# Designing a minibinder against prefoldin subunit 1

The binder covers a surface of eukaryotic prefoldin subunit 1 made of a long helix, a pair of strands and part of a second helix.

Target sequence: MAMVQLELDDKDKESFQEMQQSVGQAQQELQMVSSKLRTREQEGKLAALTLSELQSMDDSTTAYQQVGKMFLQKPMAELKQQLSDKVDGCRKELSALTEKKAHVEEALKKVNDDFQEFIKTHLVQQATAGSS

Starting binder, 91 residues: SLDEPLEIDKISPEELEELAEELLEEIPDSEPLSEDEDFTLYFFGEAIVVYDKKNGIIIFLFPGIDKDGNKWLLMVVKRDGEYEYKKEKLN

This is the structural model for those sequences.
């Protein structure tokens, strides 16, 4: 197993730290976008399943929607419309987040590739350690 | 109480009654839930209650998370003093 060691002067140490920070920032942004995407997907599915259960009921049925610790009476037709709007809104946001995720993934790949190239061009390998 | 996580597959009759009472305090003519099934549910959203007073039907729709992290829409139907449970997986 080869042992790999970086040989860095002071200027290269600054570049290494800047690249490390850029990779970390891109990773954090990817995590944020992925989390939002997952949350919106679940919210959209919840609204769609709730709407599916309500659509078999006629519009004269009394409905209550929870708001905090209270329930507010809401016309069934209005509740169904609100849920439909939520599904549509989540679908549109999911489409936008999916595109944003692809852009963030591309940016992360580029920063990672630059960092890996930096490491490769500054590597010092101990060939004798690699014989084990 | 609603402040504590509940398992979706196991809810004691007492927890179900407490949940129903808290959800139904603002709804006239509600009746206590019967003790048919146990579920465990951790809430992650807000509930919807549908009350068909003409036919004596109350339907509770609320989201939950089980202890394994699975997310569900739980539907509890109260009809003629009896309870029926339906759950749909979200993930």
């Amino acid at each position: 197993m080869a042992m790999v060691q970086l040989e860095l002067d002071d200027k290269d140490k600054e570049s290494f730290q800047e690249m490390q920070q850029s990779v970390g920032q891109a990773q954090q942004e990817l995590q944020m976008v992925s989390s939002k995407l997952r949350t919106r997907e679940q919210e959209g599915k919840l609204a769609a399943l709730t709407l599916s259960e309500l659509q078999s009921m006629d519009d004269s049925t009394t409905a209550y929607q929870q708001v905090g610790k209270m329930f507010l009476q809401k016309p069934m037709a209005e509740l169904k419309q609100q849920l439909s709007d939520k599904v549509d809104g989540c679908r549109k946001e999911l489409s936008a987040l999916t595109e944003k995720k692809a852009h963030v993934e591309e940016a992360l790949k580029k920063v990672n590739d630059d960092f890996q190239e930096f490491i490769k061009t500054h590597l010092v390998q101990q060939a004798t350690a690699g014989s084990s | 109480s609603l402040d504590e996580p509940l398992e979706i597959d196991k809810i004691s009759p007492e927890e179900l009654e407490e949940l129903a009472e808290e959800l139904l305090e603002e709804i006239p003519d509600s009746e206590p839930l019967s003790e048919d099934e146990d579920f465990t549910l951790y809430f992650f959203g807000e509930a919807i209650v549908v009350y068909d007073k003409k036919n004596g039907i109350i339907i509770f729709l609320f989201p939950g998370i089980d202890k394994d992290g699975n997310k569900w829409l739980l539907m509890v139907v109260k009809r003629d003093g009896e309870y029926e449970y339906k759950k749909e997986k979200l993930n």

At the start, the binder's first strand and the loop before it form backbone hydrogen bonds with target T62, Y64 and Q66. Its other strands lie across the long helix, around target L46, L49 and E53.

All structures and outcomes here come from computation, not experiment. Each mutant is built on the best design so far, the incumbent, and compared with it. Swaps always refer to binder residues.

## 1. I27->V/A47->V/I48->V

Loop residue A47 hydrogen-bonds to target Q66 and touches F71, first-strand I48 meets target L79, and helical I27 has no steady contact. With these swaps, predicted binding appears diminished. No reliable pose emerges. Valine may crowd the strand pairing at 47, but no swap is isolated.

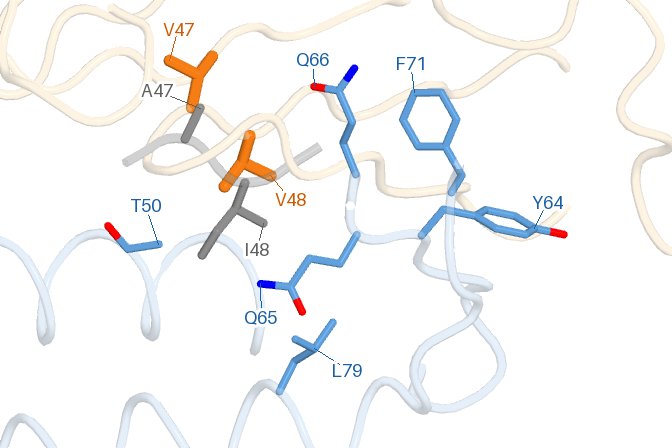
A47->V/I48->V near target Q66, F71 and L79, with old side chains gray, new ones orange and target residues blue. In every panel, a dashed line is a polar contact in that particular model; only those that persist from model to model count as bonds in the text.

## 2. L73->F

L73, on the third strand, rests against target L46 and L49. The predicted effect on binding is strongly favorable, and this mutant becomes the incumbent. Phenylalanine keeps both leucine contacts and also reaches target T50 and E53. The larger ring probably buries more of this partly hydrophobic helix face.

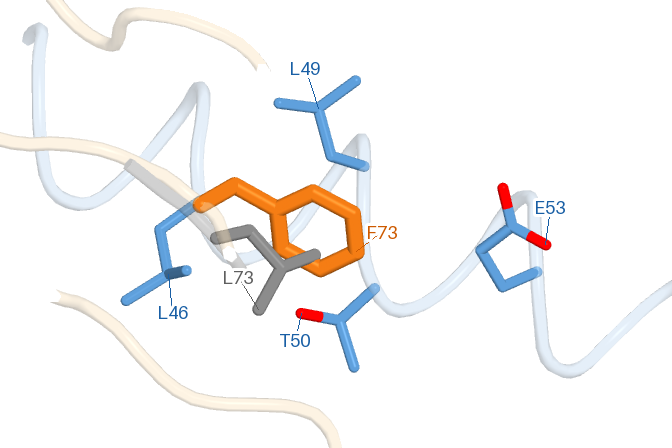
L73->F with target L46, L49, T50 and E53.

## 3. Y51->V/I57->R/K87->A

Y51 pairs its backbone with target T62, while strand residues I57 and K87 make no steady contact. Engineered into the incumbent, the swaps tighten modelled binding, and all three are carried forward. V51 keeps the backbone bond, and the other two still lack target partners. Valine's preference for strands may help, but the contacts do not explain the gain.

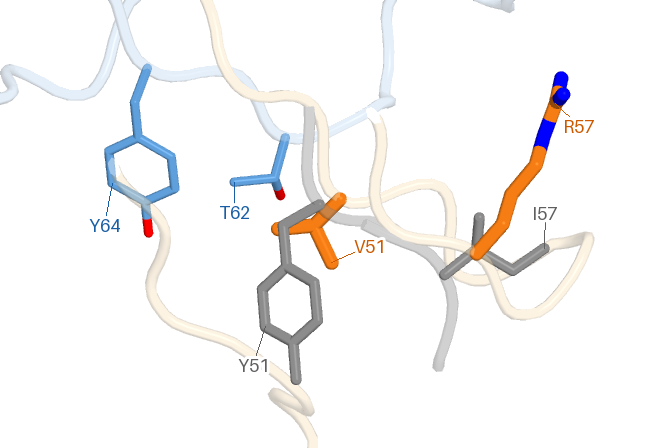
Y51->V/I57->R with target T62 and Y64.

## 4. L41->N

L41 sits in a loop without a lasting target contact. With asparagine there, predicted binding appears unaffected, and the incumbent stays. N41 finds no partner either. Elsewhere, binder V51 gains contact with target Y64 and binder F43 leaves target Q66, shifts that may cancel.

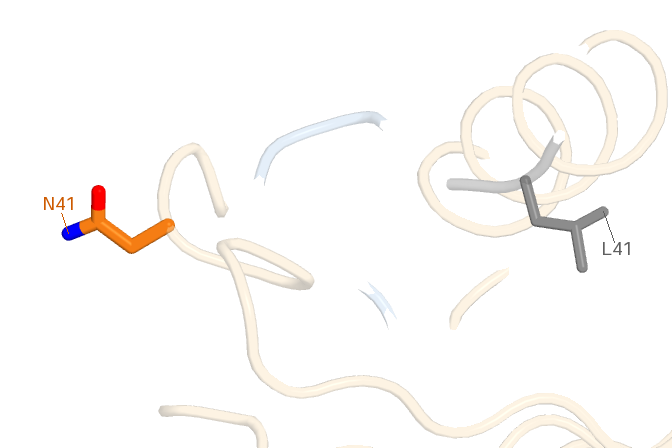
L41->N, with no target residue close enough to draw.

## 5. E46->D/L90->I

Both positions lie in loops: E46 grazes target Q66, and L90 leans on target Q42, K45 and L46. The computed effect on binding is strongly unfavorable. The complex has no dependable pose, so this mutant alone cannot separate the shorter acid from the reshaped hydrophobic side chain.

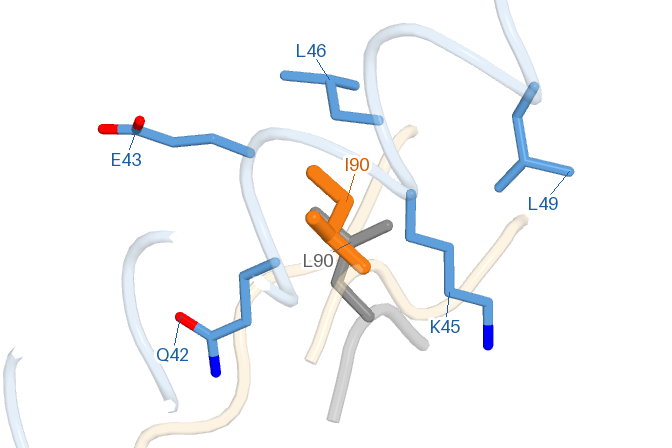
L90->I laid onto the incumbent's pose, near target Q42, K45 and L46.

## 6. E46->D

Now E46, with its faint touch on target Q66, changes alone. The swap greatly loosens predicted binding and leaves the pose uncertain, enough to account for the previous result. So light a contact does not explain the loss. A carboxylate held nearer the backbone might distort the loop leading into the paired strand.

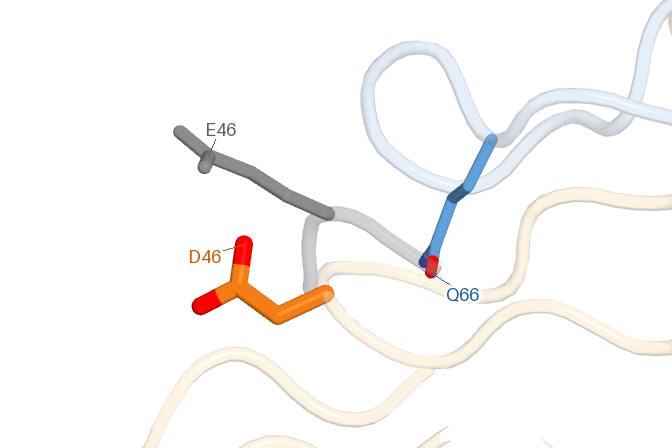
E46->D laid onto the incumbent's pose, beside target Q66.

## 7. L41->V/Y42->V/K89->F

Loop residues L41 and Y42 have no steady partners, while the backbone of K89, on the fourth strand, bonds to target K45. In this mutant, modelled binding appears sharply diminished. No convincing pose remains. Adjacent valines might reshape the loop, though the cause is unresolved.

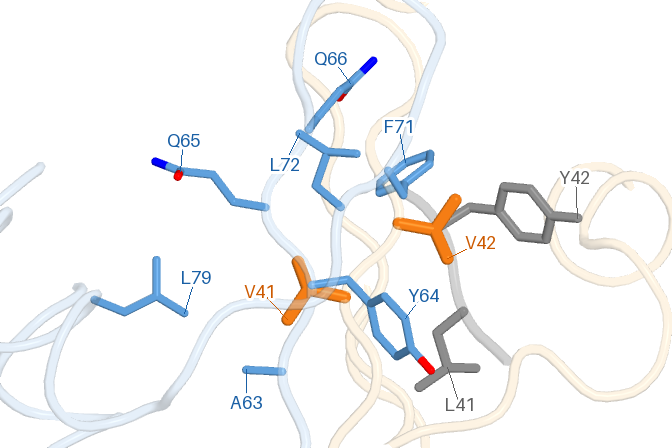
L41->V/Y42->V laid onto the incumbent's pose, with target Y64, Q66 and F71.

## 8. L23->N/F73->A/L90->I

F73 covers target L46, L49 and T50, L90 meets target Q42, K45 and L46, and helical L23 has no regular contact. The predicted effect on binding is heavily unfavorable. A73 reaches only target L49, I90 loses target Q42, and target K45 loses its bonds to binder E88 and K89. Removing the ring is a likely cause, given mutant 2, though the other swaps may contribute.

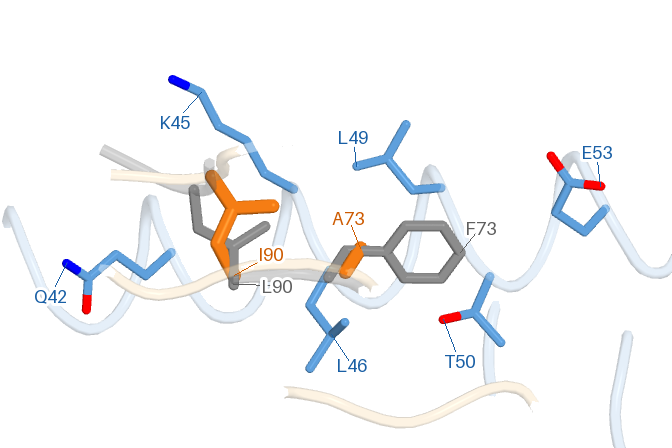
F73->A/L90->I with target Q42, K45, L46, L49 and T50.

## 9. F43->S/F44->T/F73->N

In the loop, F43 touches target Q66 and F44 has no steady partner; F73 lies over target L46, L49 and T50. Built into the incumbent, these swaps loosen predicted binding severely. The binder cannot be placed reliably. Polar asparagine probably suits the target's leucines poorly, and losing the loop's rings may also unsettle the binder's fold.

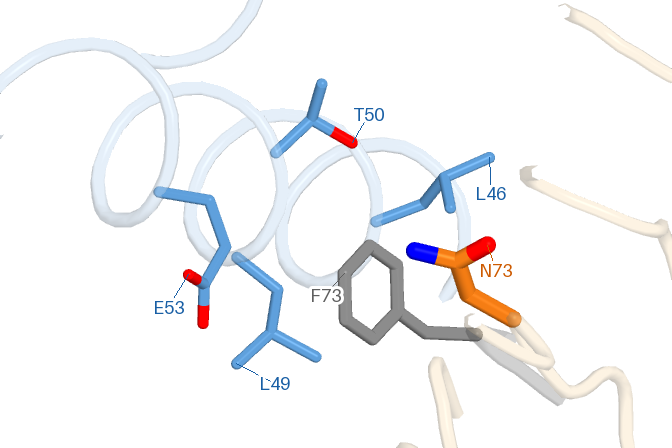
F73->N laid onto the incumbent's pose, with target L46, L49, T50 and E53.

## 10. K71->Y/K78->I

On the third strand, K71 only brushes target Q42, and K78 has no steady contact. With both swaps, predicted binding appears enhanced, making this the new incumbent.

Y71 lies against target Q42, E43 and L46, and its backbone bonds to Q42, while I78 stays unengaged. Binder P13 and E17 gain contacts at target Y64, M70 and F71, as binder F43 and L61 lose theirs. The tyrosine plausibly extends the helix coverage provided by F73, although it is not tested alone.

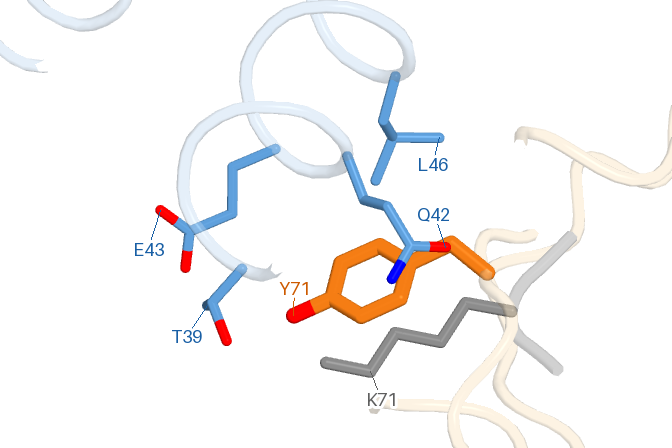
K71->Y with target T39, Q42, E43 and L46.

## 11. S30->V/Y83->W

Neither helical S30 nor fourth-strand Y83 steadily touches the target. The computed effect on binding is essentially null, and neither swap is kept. Contacts shift elsewhere, but both new side chains remain unengaged, which probably explains the indifference.

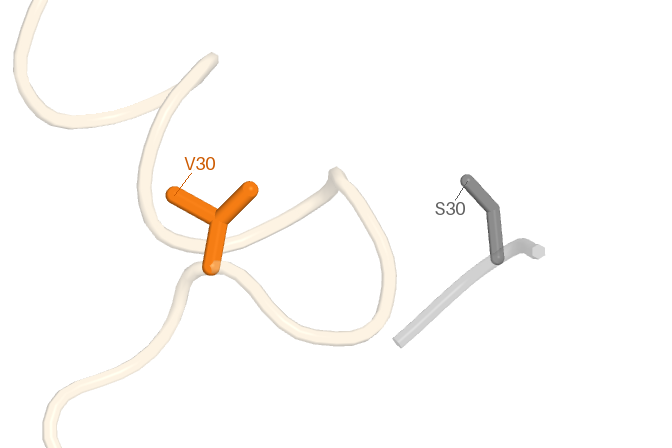
S30->V, with no target residue within drawing range.

## 12. E46->N/V50->L/Y71->K

The E46 backbone now bonds to target Q66, first-strand V50 sits against target M57 and M76, and Y71 covers target Q42, E43 and L46. Introduced together, the swaps greatly loosen modelled binding. No trustworthy pose results. Giving up the tyrosine may cost helix coverage, but the other swaps could share the blame.

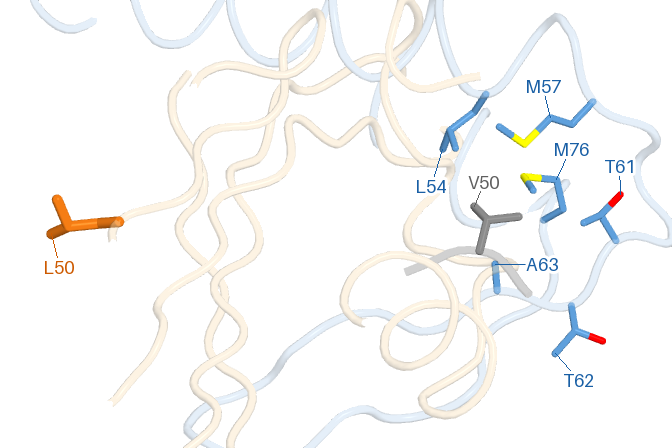
V50->L laid onto the incumbent's pose, near target L54, M57 and M76.

## 13. D68->N/L74->I/Y83->W

Loop residue D68 bonds through its backbone to target R38; strand residues L74 and Y83 lack steady contacts. In the presence of these swaps, predicted binding appears unaffected, so the incumbent stands. None of the new residues holds a target contact. The bond to R38 may be dispensable, or offset as binder L61 settles against the long helix.

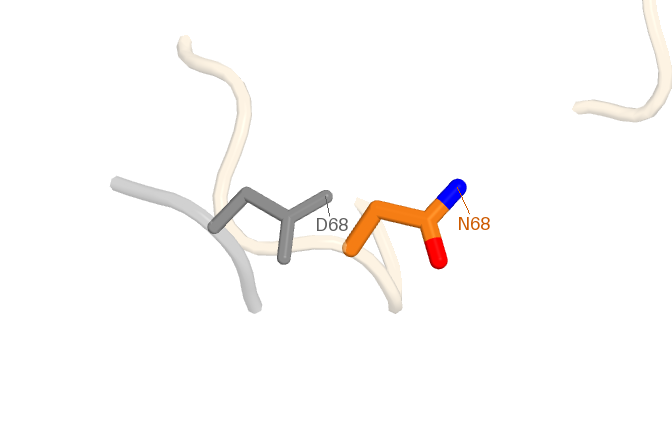
D68->N, with no target residue near enough to show.

## 14. V51->P/Y71->S

V51 pairs with the backbone of target T62 and touches Y64, while Y71 spans target Q42, E43 and L46. The expected effect on binding is strongly unfavorable. P51 still meets target Y64 but loses the backbone bond, and S71 reaches only target Q42. Proline has no amide hydrogen for strand pairing and serine covers little surface, so both plausibly contribute.

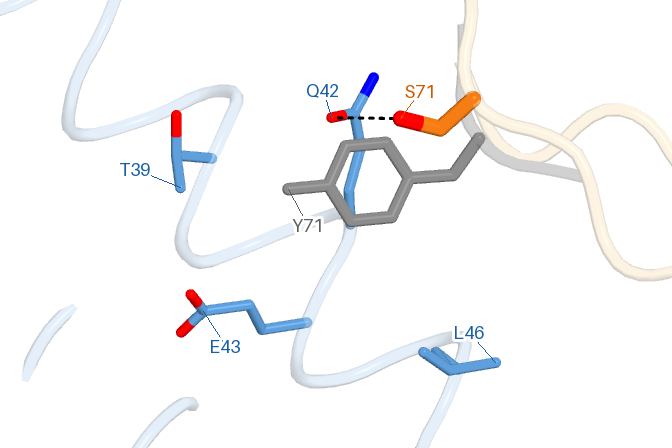
Y71->S with target T39, Q42, E43 and L46.

## 15. L41->E/E46->N

L41 has no steady partner, and E46 makes its backbone bond to target Q66. Engineered into the incumbent, the pair preserves predicted binding and is not adopted. E41 stays unengaged and N46 only skims target Q66, while binder E21 gains a salt bridge to target K69. Asparagine is about as short as aspartate, so length alone seems unlikely to explain mutant 6.

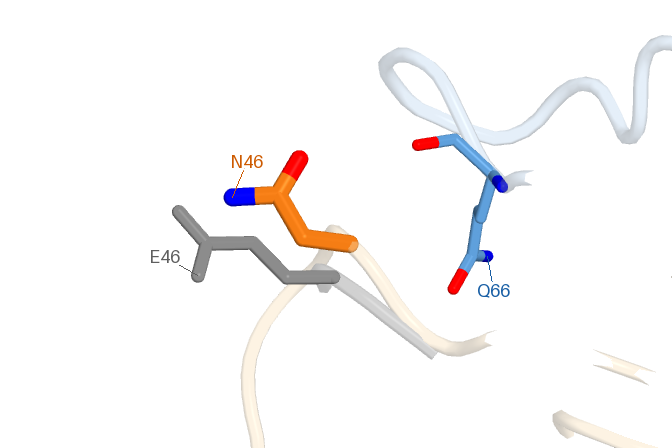
E46->N beside target Q66.

## 16. E46->N/V50->L/F62->W

E46 bonds to target Q66, V50 contacts target M57 and M76, and second-strand F62 has no steady contact. With these swaps, computed binding appears greatly diminished, and the pose is unresolved. Tryptophan may strain the binder's fold, or E46->N/V50->L, shared with mutant 12, may be a poor combination.

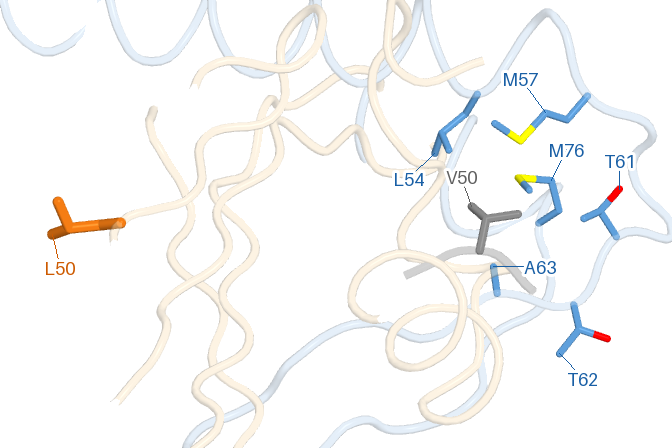
V50->L laid onto the incumbent's pose, with target M57, T61 and M76.

## 17. F44->M/D68->W/K86->Y

F44 lightly touches target L46, fourth-strand K86 grazes target E53, and the D68 backbone bonds to target R38. The predicted effect on binding is about null, leaving the incumbent in place. None of the replacements keeps a steady contact, which suggests that these peripheral interactions add little.

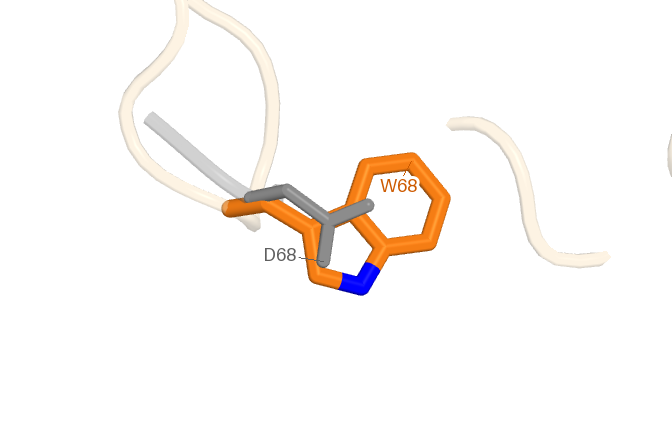
D68->W, with no target residue close enough to draw.

## 18. V50->L

V50, against target M57 and M76, now changes alone. Placed in the incumbent, leucine preserves modelled binding and is not carried forward. L50 keeps target M57, trades M76 for L54, T61 and A63, and binder I48 loses target L54. Hydrophobic contact seems redistributed without a net gain. This swap alone therefore does not explain mutants 12 and 16.

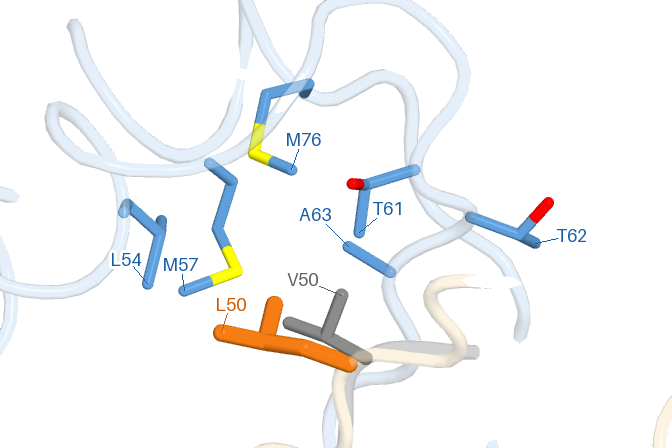
V50->L with target L54, M57, T61, A63 and M76.

## The final design

The best design is mutant 10, predicted to bind far better than the start. It carries Y51->V/I57->R/K71->Y/L73->F/K78->I/K87->A, and its interface is modelled with confidence.

Final sequence: SLDEPLEIDKISPEELEELAEELLEEIPDSEPLSEDEDFTLYFFGEAIVVVDKKNGRIIFLFPGIDKDGNYWFLMVVIRDGEYEYKAEKLN

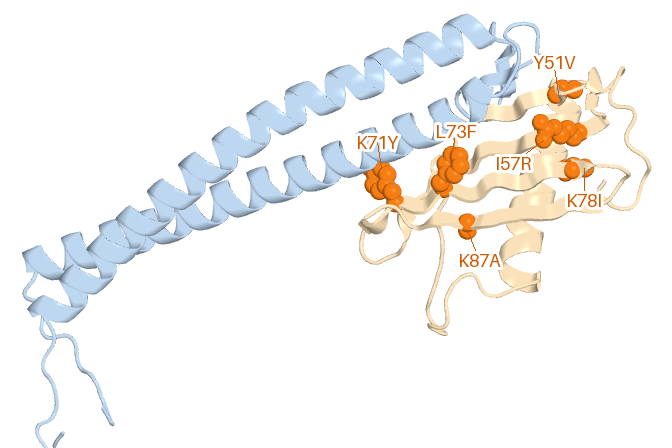
The final complex, with the target pale blue, the binder pale orange and side chains that differ from the start as orange spheres.

## What this target wants

The predictions favor broad aromatic side chains over the target's long helix. The clearest case is phenylalanine at binder position 73, covering target L46, L49, T50 and E53. Tyrosine at 71 appears to extend that cover to target Q42 and E43, though its evidence comes from combined swaps.

They also favor intact backbone pairing from binder A47, V49 and V51 to target Q66, Y64 and T62. Aliphatic side chains at binder 48 and 50 meet the target's leucines and methionines, with either valine or leucine acceptable at 50. Binder P13, L16, E17 and A20 gather around target F71, but their preferences are untested.

The predictions argue against aspartate at binder 46 and, from combined swaps only, against small or polar residues at 73, serine or lysine at 71, proline at 51, and valines at both 47 and 48. Extra bulk at outlying positions such as 68 and 83 brings no predicted benefit.